# Swapping residues in a minibinder against Stage II sporulation protein E

The target is Stage II sporulation protein E from Chloroflexota, possibly a single domain of it.

Target sequence: MVVVEVAVAKASKYAMRESGDSVEVVERPRGGLSIVMVDGQRSGRSAKAISNLAVRKAISLLAEGVRDGAVARAAHDYLRTERGGQVSAELTLISIDLETKTIVVTRNSQCPVLVAETPAPAAPAYTWRALDAPAEVVGVHNRARPVIAEWPLTPAQTLVAFTDGVLHAGERRGRTLDVRAVLEQQAARLAGPAQELADALLAEALAADDGRPGDDTTVVVVRVADRPDLEGPEVRRMAVTFPIGYL

Starting binder: GYSRYTFSARDDDADEAWRRAVRLARKTKRVAEDFSYDSGRAINLTLVIEYHAATGKISVDVTSNLPSDELRDLLLGSEDLLPFFDFFRLEPS

Computed backbone of the complex, before any changes:
């Protein structure tokens, strides 16, 4: 049985009570699930309102079976119409599609999605690849073409997505976080709960900013694993952790 | 300290039971977000949906750093969750 684990770790911009980043999970009509992460322009409650416009449009369309690229384009059009083209957002959409047996990543964001094989039989090292082709933000331009990557759904994969707070962590201190190096140092957590990996990356990003994040900071970890020890289609399970509000 | 409550029900229609549980989980997240904003409190919220075809059991486990009484009051007192009690029963875990 294939199990999908989704973990979210986030922190607000320093001295803000609410992160402007939004993350939602939605089931696809013909099997599978999608995770939508949106980083809205501005900060605090204003940024949350922006990210909610885009994320809520996206999940509504995904629930109706709209294809991932069209969802991203529609979220762009909706945000642009609702805010007069005056605000932007960065959108990352990760889909596990059981109908087509594929993983689909759709980005309108400068932030990459990092993908690793989870080692099954005593592999000494992980192979990481980056989905980092340049992509336009949503909400401002006449069109915002998403960048789409698609590959076969196989078990033992971990996807790591994050917002600008991670990407730019440490920049104001002249020591920008090397996210890939951090993930390589965390390789033991690729075999453990996805939440531990998400929390570890967030902690490193916060430490790089000396505990004072300069932007809303969000990490999403999606793990696809084969669980032959579970009953096959007789058990369906989804687990997600959301940090809500400022700590 | 973490507190846990479980919404549970039975339905042999796996797809319908699952859809109801997903809607409940999404609405629960929104209820927690509104509470966090209004109270100024930070909340960790873990939602686990599970369906067992052999028994027809569907559950949504809600785990939070909120104290047990506060989590119970939030889940039972929210008008947005009332429609779900036609199908789900809520119990502490």
């Amino acid at each position: 049985m294939v199990v999908v684990e989704v973990a979210v770790a986030k922190a607000s911009k320093y001295a803000m009570r609410e992160s402007g980043d939004s993350v939602e999970v939605v089931e696809r009509p013909r099997g599978g699930l999608s995770i939508v992460m949106v980083d809205g322009q501005r900060s605090g409650r204003s940024a949350k309102a922006i990210s909610n416009l885009a994320v809520r449009k996206a999940i509504s369309l995904l629930a109706e079976g709209v294809r991932d690229g069209a969802v991203a384009r529609a979220a762009h059009d909706y945000l642009r119409t609702e805010r007069g083209g005056q605000v932007s957002a960065e959108l990352t959409l990760i889909s596990i599609d059981l109908e087509t047996k594929t993983i689909v990543v759709t980005r309108n964001s400068q932030c990459p999605v990092l993908v690793a094989e989870t080692p099954a039989p005593a592999a000494p090292a992980y192979t990481w690849r980056a989905l980092d082709a340049p992509a336009e933000v949503v909400g401002v331009h006449n069109r915002a073409r998403p960048v789409i990557a698609e590959w076969p759904l196989t078990p033992a994969q971990t996807l790591v997505a994050f917002t600008d707070g991670v990407l730019h962590a440490g920049e104001r201190r002249g020591r920008t976080l090397d996210v890939r190096a951090v993930l390589e140092q965390q390789a033991a957590r690729l075999a453990g709960p996805a939440q531990e990996l998400a929390d570890a990356l967030l902690a490193e990003a916060l430490a790089a900013d000396d505990g004072r994040p300069g932007d809303d900071t969000t990490v999403v970890v999606v793990r696809v694993a084969d669980r032959p020890d579970l009953e096959g289609p007789e058990v369906r399970r989804m687990a997600v952790t959301f940090p809500i509000g400022y700590l | 300290g973490y507190s846990r409550y479980t919404f549970s029900a039975r339905d042999d229609d796996a797809d319908e039971a699952w859809r109801r549980a997903v809607r409940l989980a999404r609405k629960t997240k929104r209820v927690a977000e509104d509470f966090s904003y209004d109270s100024g409190r930070a909340i960790n919220l873990t939602l686990v949906i599970e369906y067992h075809a052999a028994t027809g059991k569907i559950s949504v486990d809600v785990t939070s750093n909120l104290p047990s009484d506060e989590l119970r009051d939030l889940l039972l007192g929210s008008e947005d969750l009332l429609p779900f009690f036609d199908f789900f029963r809520l119990e502490p875990s």

Every structure and outcome here is a computed prediction, and nothing has been measured in a lab.

## Variant 1

What does R26->H/K29->I, in helix 1, do to the starting binder?

Result: The pair is predicted to be damaging, so the starting binder remains the template, the best design so far. Binder R26 and K29 hydrogen-bond to the target backbone at V25 and V23 respectively, and K29 also forms a salt bridge with target E24. The shorter replacements probably cannot keep these links, though the variant has no reliable pose to inspect.

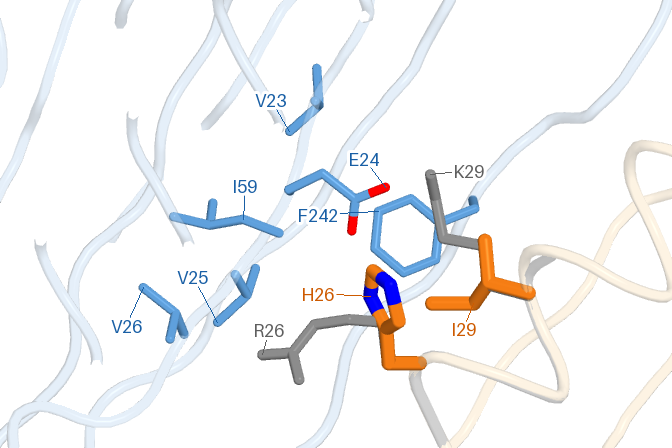
R26->H/K29->I overlaid on the template's pose near target V23, E24 and V25, with old side chains gray, new ones orange and target residues blue. Here and below, any dashes link polar atoms that lie close in one sampled model; the discussion ignores those that don't recur across predictions.

## Variant 2

How does the binder fare with R30->Q/L45->T, in helix 1 and strand 2?

Result: These swaps are predicted to be damaging. Binder L45 pairs its backbone with target F242 and rests against I244, a greasy contact that may suit threonine less well. Binder R30 lies near the like-charged target R56, but any relief from removing that charge is not enough to yield a dependable pose.

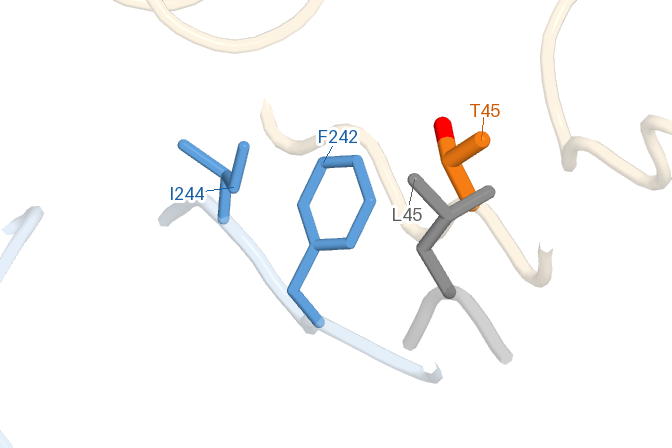
L45->T beside target F242 and I244.

## Variant 3

What follows from H52->R/A54->R, at the end of strand 2 and in the next loop?

Result: Predicted to be strongly advantageous, this variant becomes the template. Binder R52 lies against target V235, as the histidine did. Whereas A54 only grazed target E234, R54 forms a salt bridge with E231, suggesting that positive charge suits this acidic stretch, though neither swap is tested alone. Elsewhere, binder W18 moves from target E27 to G31 and G32, and binder D15 gains contact with target R30.

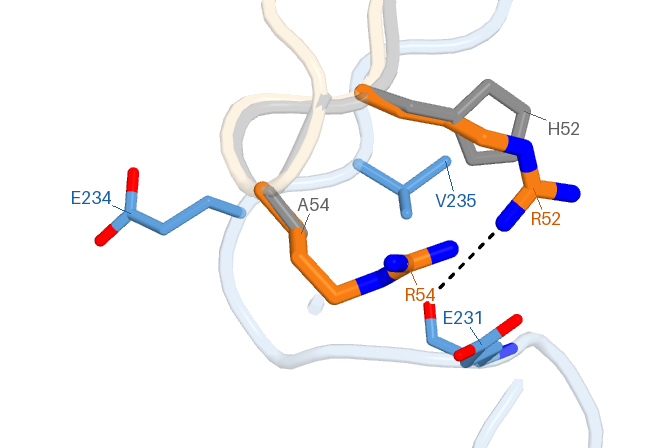
H52->R/A54->R near target E231, E234 and V235, with the old binder overlaid on the new pose.

## Variant 4

What is the effect of D15->S/R41->E, in helix 1 and a loop?

Result: The combination is predicted to be severely damaging. Binder D15 touches target R30 and forms a salt bridge with R236, while binder R41 only brushes target I244. Losing the bridge is a plausible cause, but the swaps come together and the variant cannot be placed with confidence.

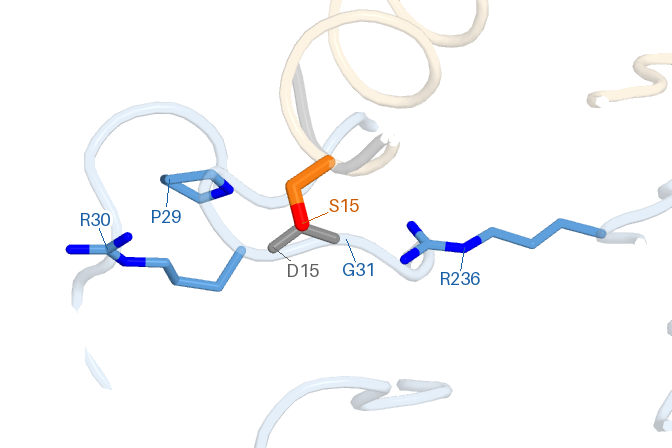
D15->S overlaid on the template's pose near target R30 and R236.

## Variant 5

How does strand 2 respond to T46->S/R52->W?

Result: This is predicted to be highly damaging. In the template, T46 hydrogen-bonds to target T241 and R52 contacts target V235. Serine keeps a hydroxyl but favors strands less, and tryptophan replaces a flexible charge with a bulky ring. Either could explain why no trustworthy pose emerges.

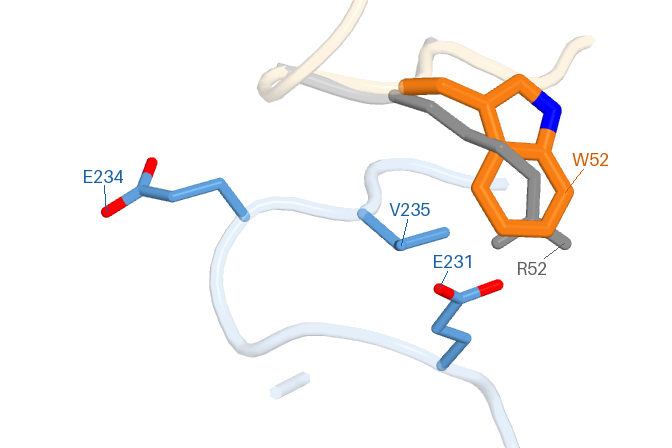
R52->W overlaid on the template's pose near target E231, E234 and V235.

## Variant 6

What happens with R19->F/V48->A, in helix 1 and strand 2?

Result: Together they are predicted to be very damaging. Binder R19 leans on target E27, and binder V48 on target R237 and A239. The new pose is uncertain, but phenylalanine is probably a poorer neighbor for an acid, and alanine would cover less of the target's strand.

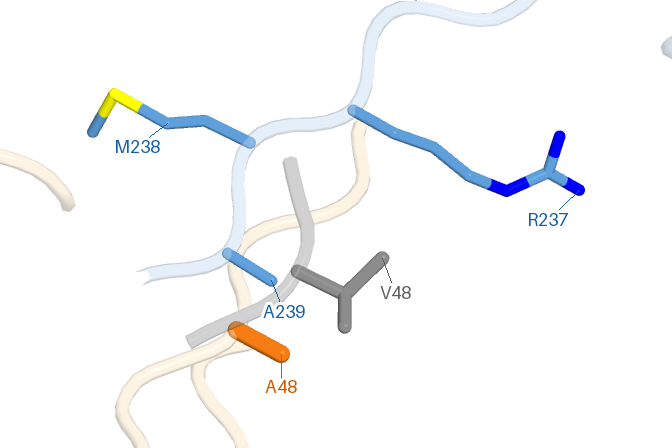
V48->A beside target R237, M238 and A239.

## Variant 7

What does E91->S do on its own in strand 4?

Result: The swap is predicted to be strongly damaging. Neither residue makes a lasting contact with the target. Elsewhere, binder W18 slips back from target G31 and G32 to E27, and binder D15 loses touch with target R30. The contacts do not explain how position 91 brings this about.

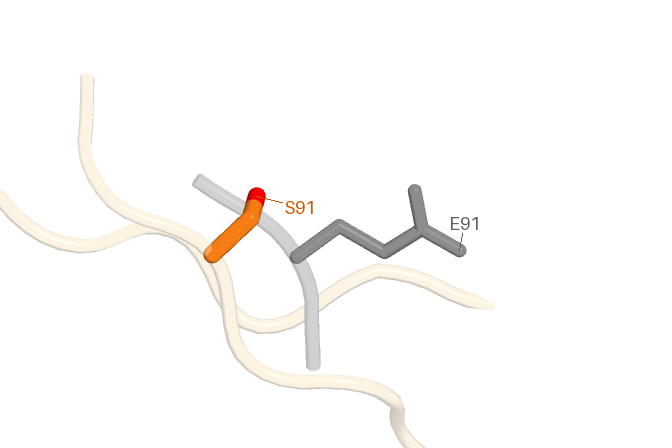
E91->S, with no target residue close enough to draw.

## Variant 8

How does R30->H in helix 1 compare with the template?

Result: Histidine here is predicted to be severely damaging. In this template, binder R30 forms a salt bridge with target E24, which H30 reduces to a hydrogen bond. Histidine is mostly uncharged, so the acid may prefer a fully positive partner. Binder W18 also returns from target G31 and G32 to E27.

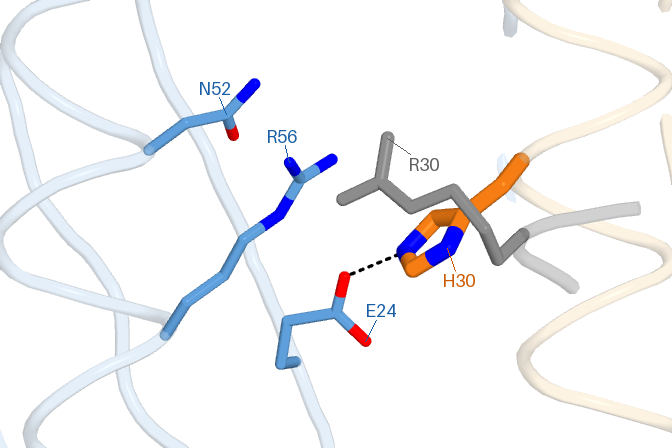
R30->H near target E24, N52 and R56.

## Variant 9

What comes of Y37->A/L82->R, in helices 1 and 3?

Result: The variant is predicted to be highly damaging, and its placement is unresolved. Binder Y37 hydrogen-bonds to target R45 and, through its backbone, to target R17. Alanine cannot supply the side-chain bond. Binder L82 has no stable target contact, but a charge there might disturb the binder's own fold.

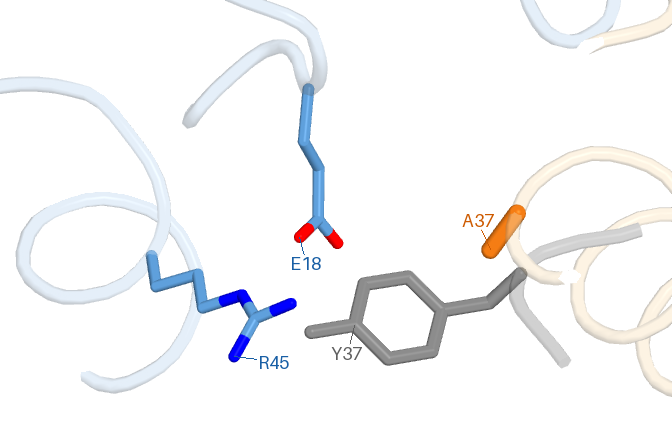
Y37->A near target E18 and R45.

## Variant 10

How does helix 1 take D15->E/R23->M?

Result: These swaps are predicted to be very damaging. Both positions hold salt bridges, binder D15 with target R236 and binder R23 with target E27. Methionine removes one charge, and the longer glutamate may misplace the other. With no reliable pose, this remains an inference.

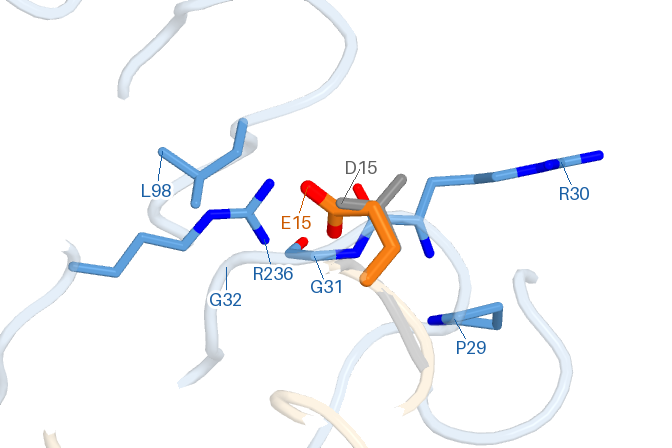
D15->E overlaid on the template's pose near target R30, G31 and R236.

## Variant 11

What about D15->V/R19->Y, in the same helix?

Result: The pair is predicted to be strongly damaging and yields no clear pose. Valine cannot form the bridge to target R236, and tyrosine removes a positive charge beside target E27. All three D15 replacements fare badly, which suggests that aspartate fits here, although each comes with a second swap.

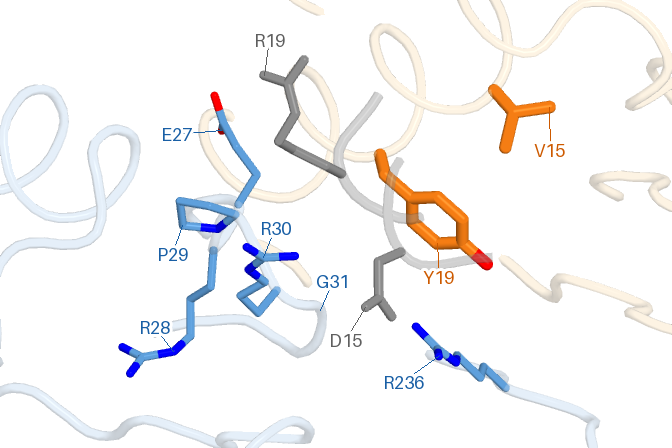
D15->V/R19->Y overlaid on the template's pose near target E27, P29, R30 and R236.

## Variant 12

What does V22->M change in helix 1?

Result: Methionine is predicted to be advantageous and joins R52 and R54 in the template. Binder V22 touched target V26 and E27, and M22 reaches V25 and M238 as well. Its long, flexible side chain probably fills nonpolar space between these target strands. Binder L47 also gains contact with target V240, while a few contacts lapse, including that of binder W18 with target G31.

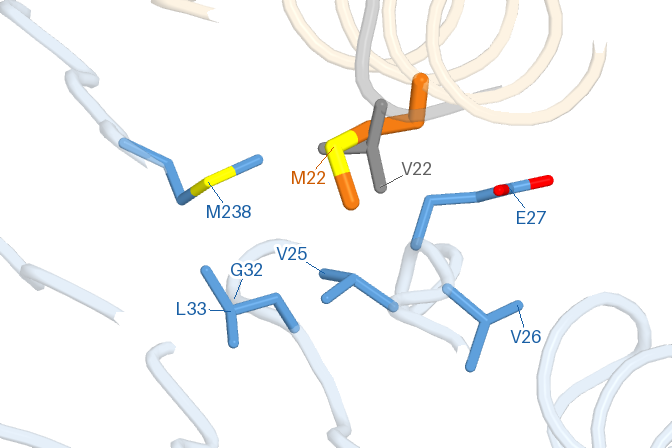
V22->M among target V25, V26, E27, L33 and M238.

## Variant 13

How does N44->E in strand 2 turn out?

Result: It is predicted to be damaging. Binder N44 hardly reaches target F242, whereas E44 settles against T241, and binder R52 picks up contact with target V235. These added contacts do not account for the decline.

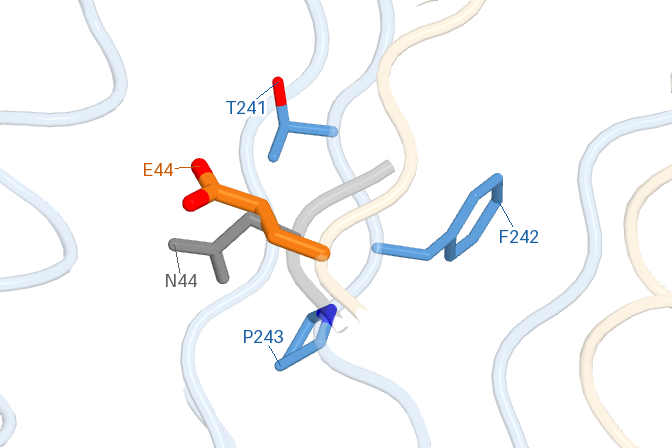
N44->E beside target T241, F242 and P243.

## Variant 14

What does Y51->H/A53->S do where strand 2 runs into a loop?

Result: The combination is predicted to be severely damaging. Both positions keep their backbone bonds, to target R236 and E234 respectively, and S53 adds hydrogen bonds to the backbone of target P233 and E234. However, target E27 loses its salt bridge with binder R26 and its contact with binder R19, and binder W18 trades its bond to target G32 for one to E27. These helix changes may outweigh the local gain.

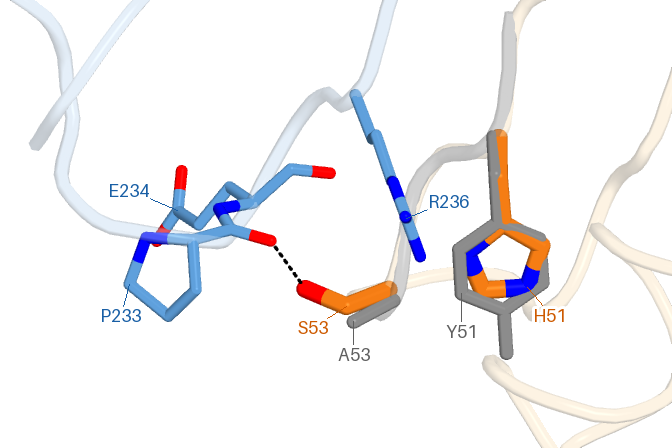
Y51->H/A53->S near target P233, E234 and R236, with the old binder overlaid on the new pose.

## Variant 15

What is the outcome of A9->G/E91->S, in strands 1 and 4?

Result: This variant is predicted to be highly damaging. Neither position steadily touches the target, yet binder W18, R26 and L47 lose interactions with target G32, E27 and V240 respectively. An indirect effect through the fold is possible. Since E91->S does badly alone, glycine need not be responsible.

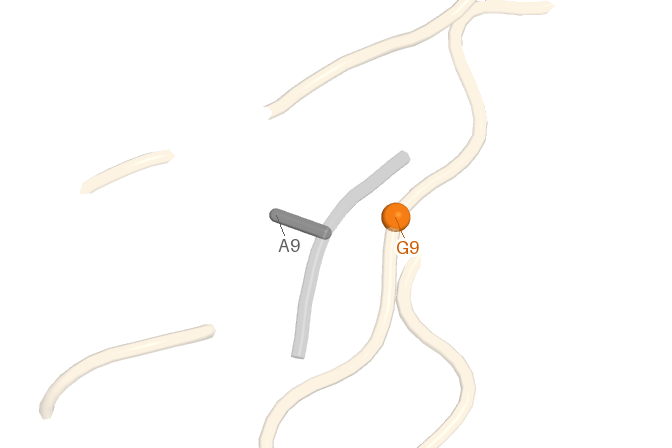
A9->G, with no target residue near enough to show.

## Variant 16

How does the design respond to R41->E/I49->V, in a loop and strand 2?

Result: The pair is predicted to be advantageous, and both swaps enter the template. Binder position 41 still only skims target I244. V49 keeps the backbone bond to target M238 but gives up isoleucine's packing against it. Binder M22 shifts from target V25 and V26 to L33, while binder W18 and R19 gain contact with target G31 and P29 respectively. The smaller valine may let the helix settle differently, though neither swap is isolated. The presence of R41->E here also points to D15->S as the likelier problem in variant 4.

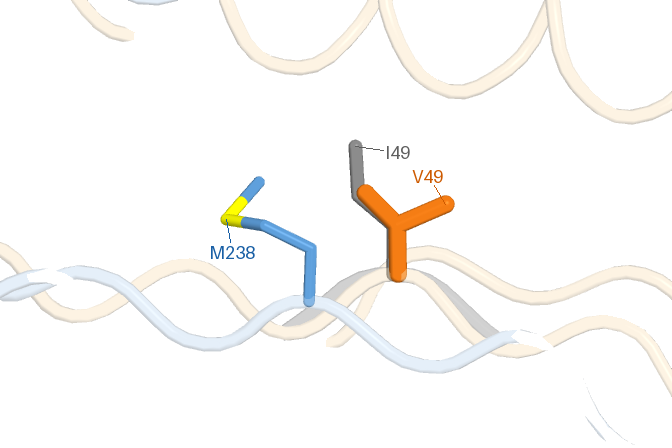
I49->V beside target M238.

## Variant 17

What follows from L45->R/A53->N, in strand 2 and the loop after it?

Result: Predicted to be very damaging, these swaps are left out. Binder L45 and A53 nestle against target I244 and E234 respectively, and their backbones bond to target F242 and E234. Arginine would put charge on a nonpolar patch, and asparagine might crowd the loop, but there is no dependable pose to confirm either.

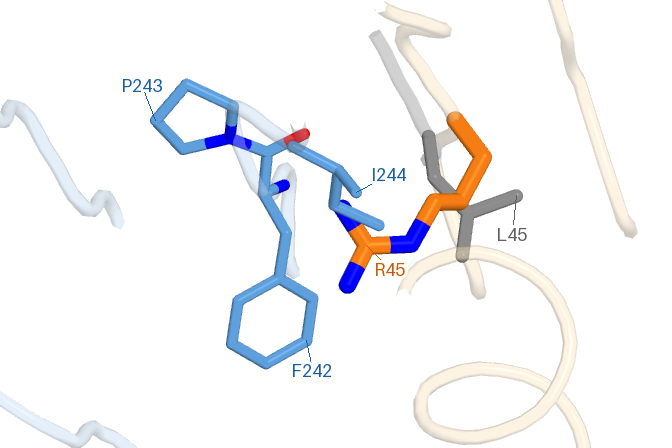
L45->R overlaid on the template's pose near target F242, P243 and I244.

## What does this target want from a binder?

The best design overall is variant 16, which carries V22->M/R41->E/I49->V/H52->R/A54->R. It is predicted to be far better than the start, with a confidently modelled interface.

Final binder: GYSRYTFSARDDDADEAWRRAMRLARKTKRVAEDFSYDSGEAINLTLVVEYRARTGKISVDVTSNLPSDELRDLLLGSEDLLPFFDFFRLEPS

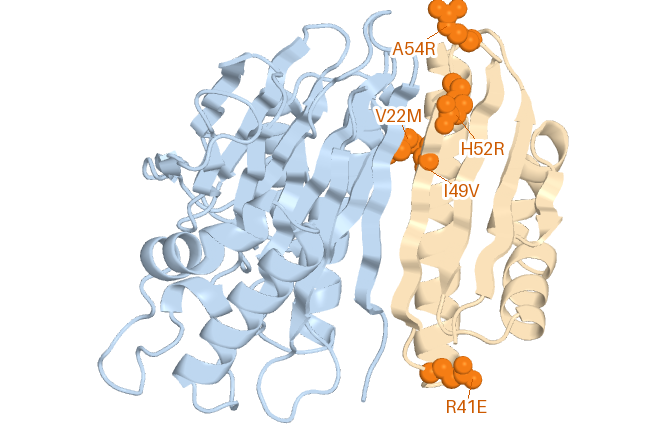
The final complex, with the target pale blue, the binder pale orange and side chains that differ from the start as orange spheres.

The predictions favor a binder strand paired along target residues 234 to 244, through backbone bonds from binder positions 43, 45, 47, 49, 51 and 53. Nonpolar L45, L47 and V48 cover target A239, V240, F242 and I244, while binder T46 hydrogen-bonds to target T241 and acidic E50 meets target R237. Valine suffices at 49, at least alongside E41. Arginines at 52 and 54 are favored as a pair, although the bridge from R54 to target E231 is not among the final contacts.

On helix 1, they favor aspartate at 15 facing target R236, tryptophan at 18 against target G31, G32 and M238, and methionine at 22 reaching target L33 and M238. Positive side chains suit the target's acids, with binder R19 and R26 at E27, and binder K29 and R30 at E24.

They argue against removing those charges or putting polar residues at binder position 45, though most of that evidence comes from paired swaps. They also disfavor N44->E and Y51->H/A53->S despite the added contacts, and E91->S despite its distance from the target.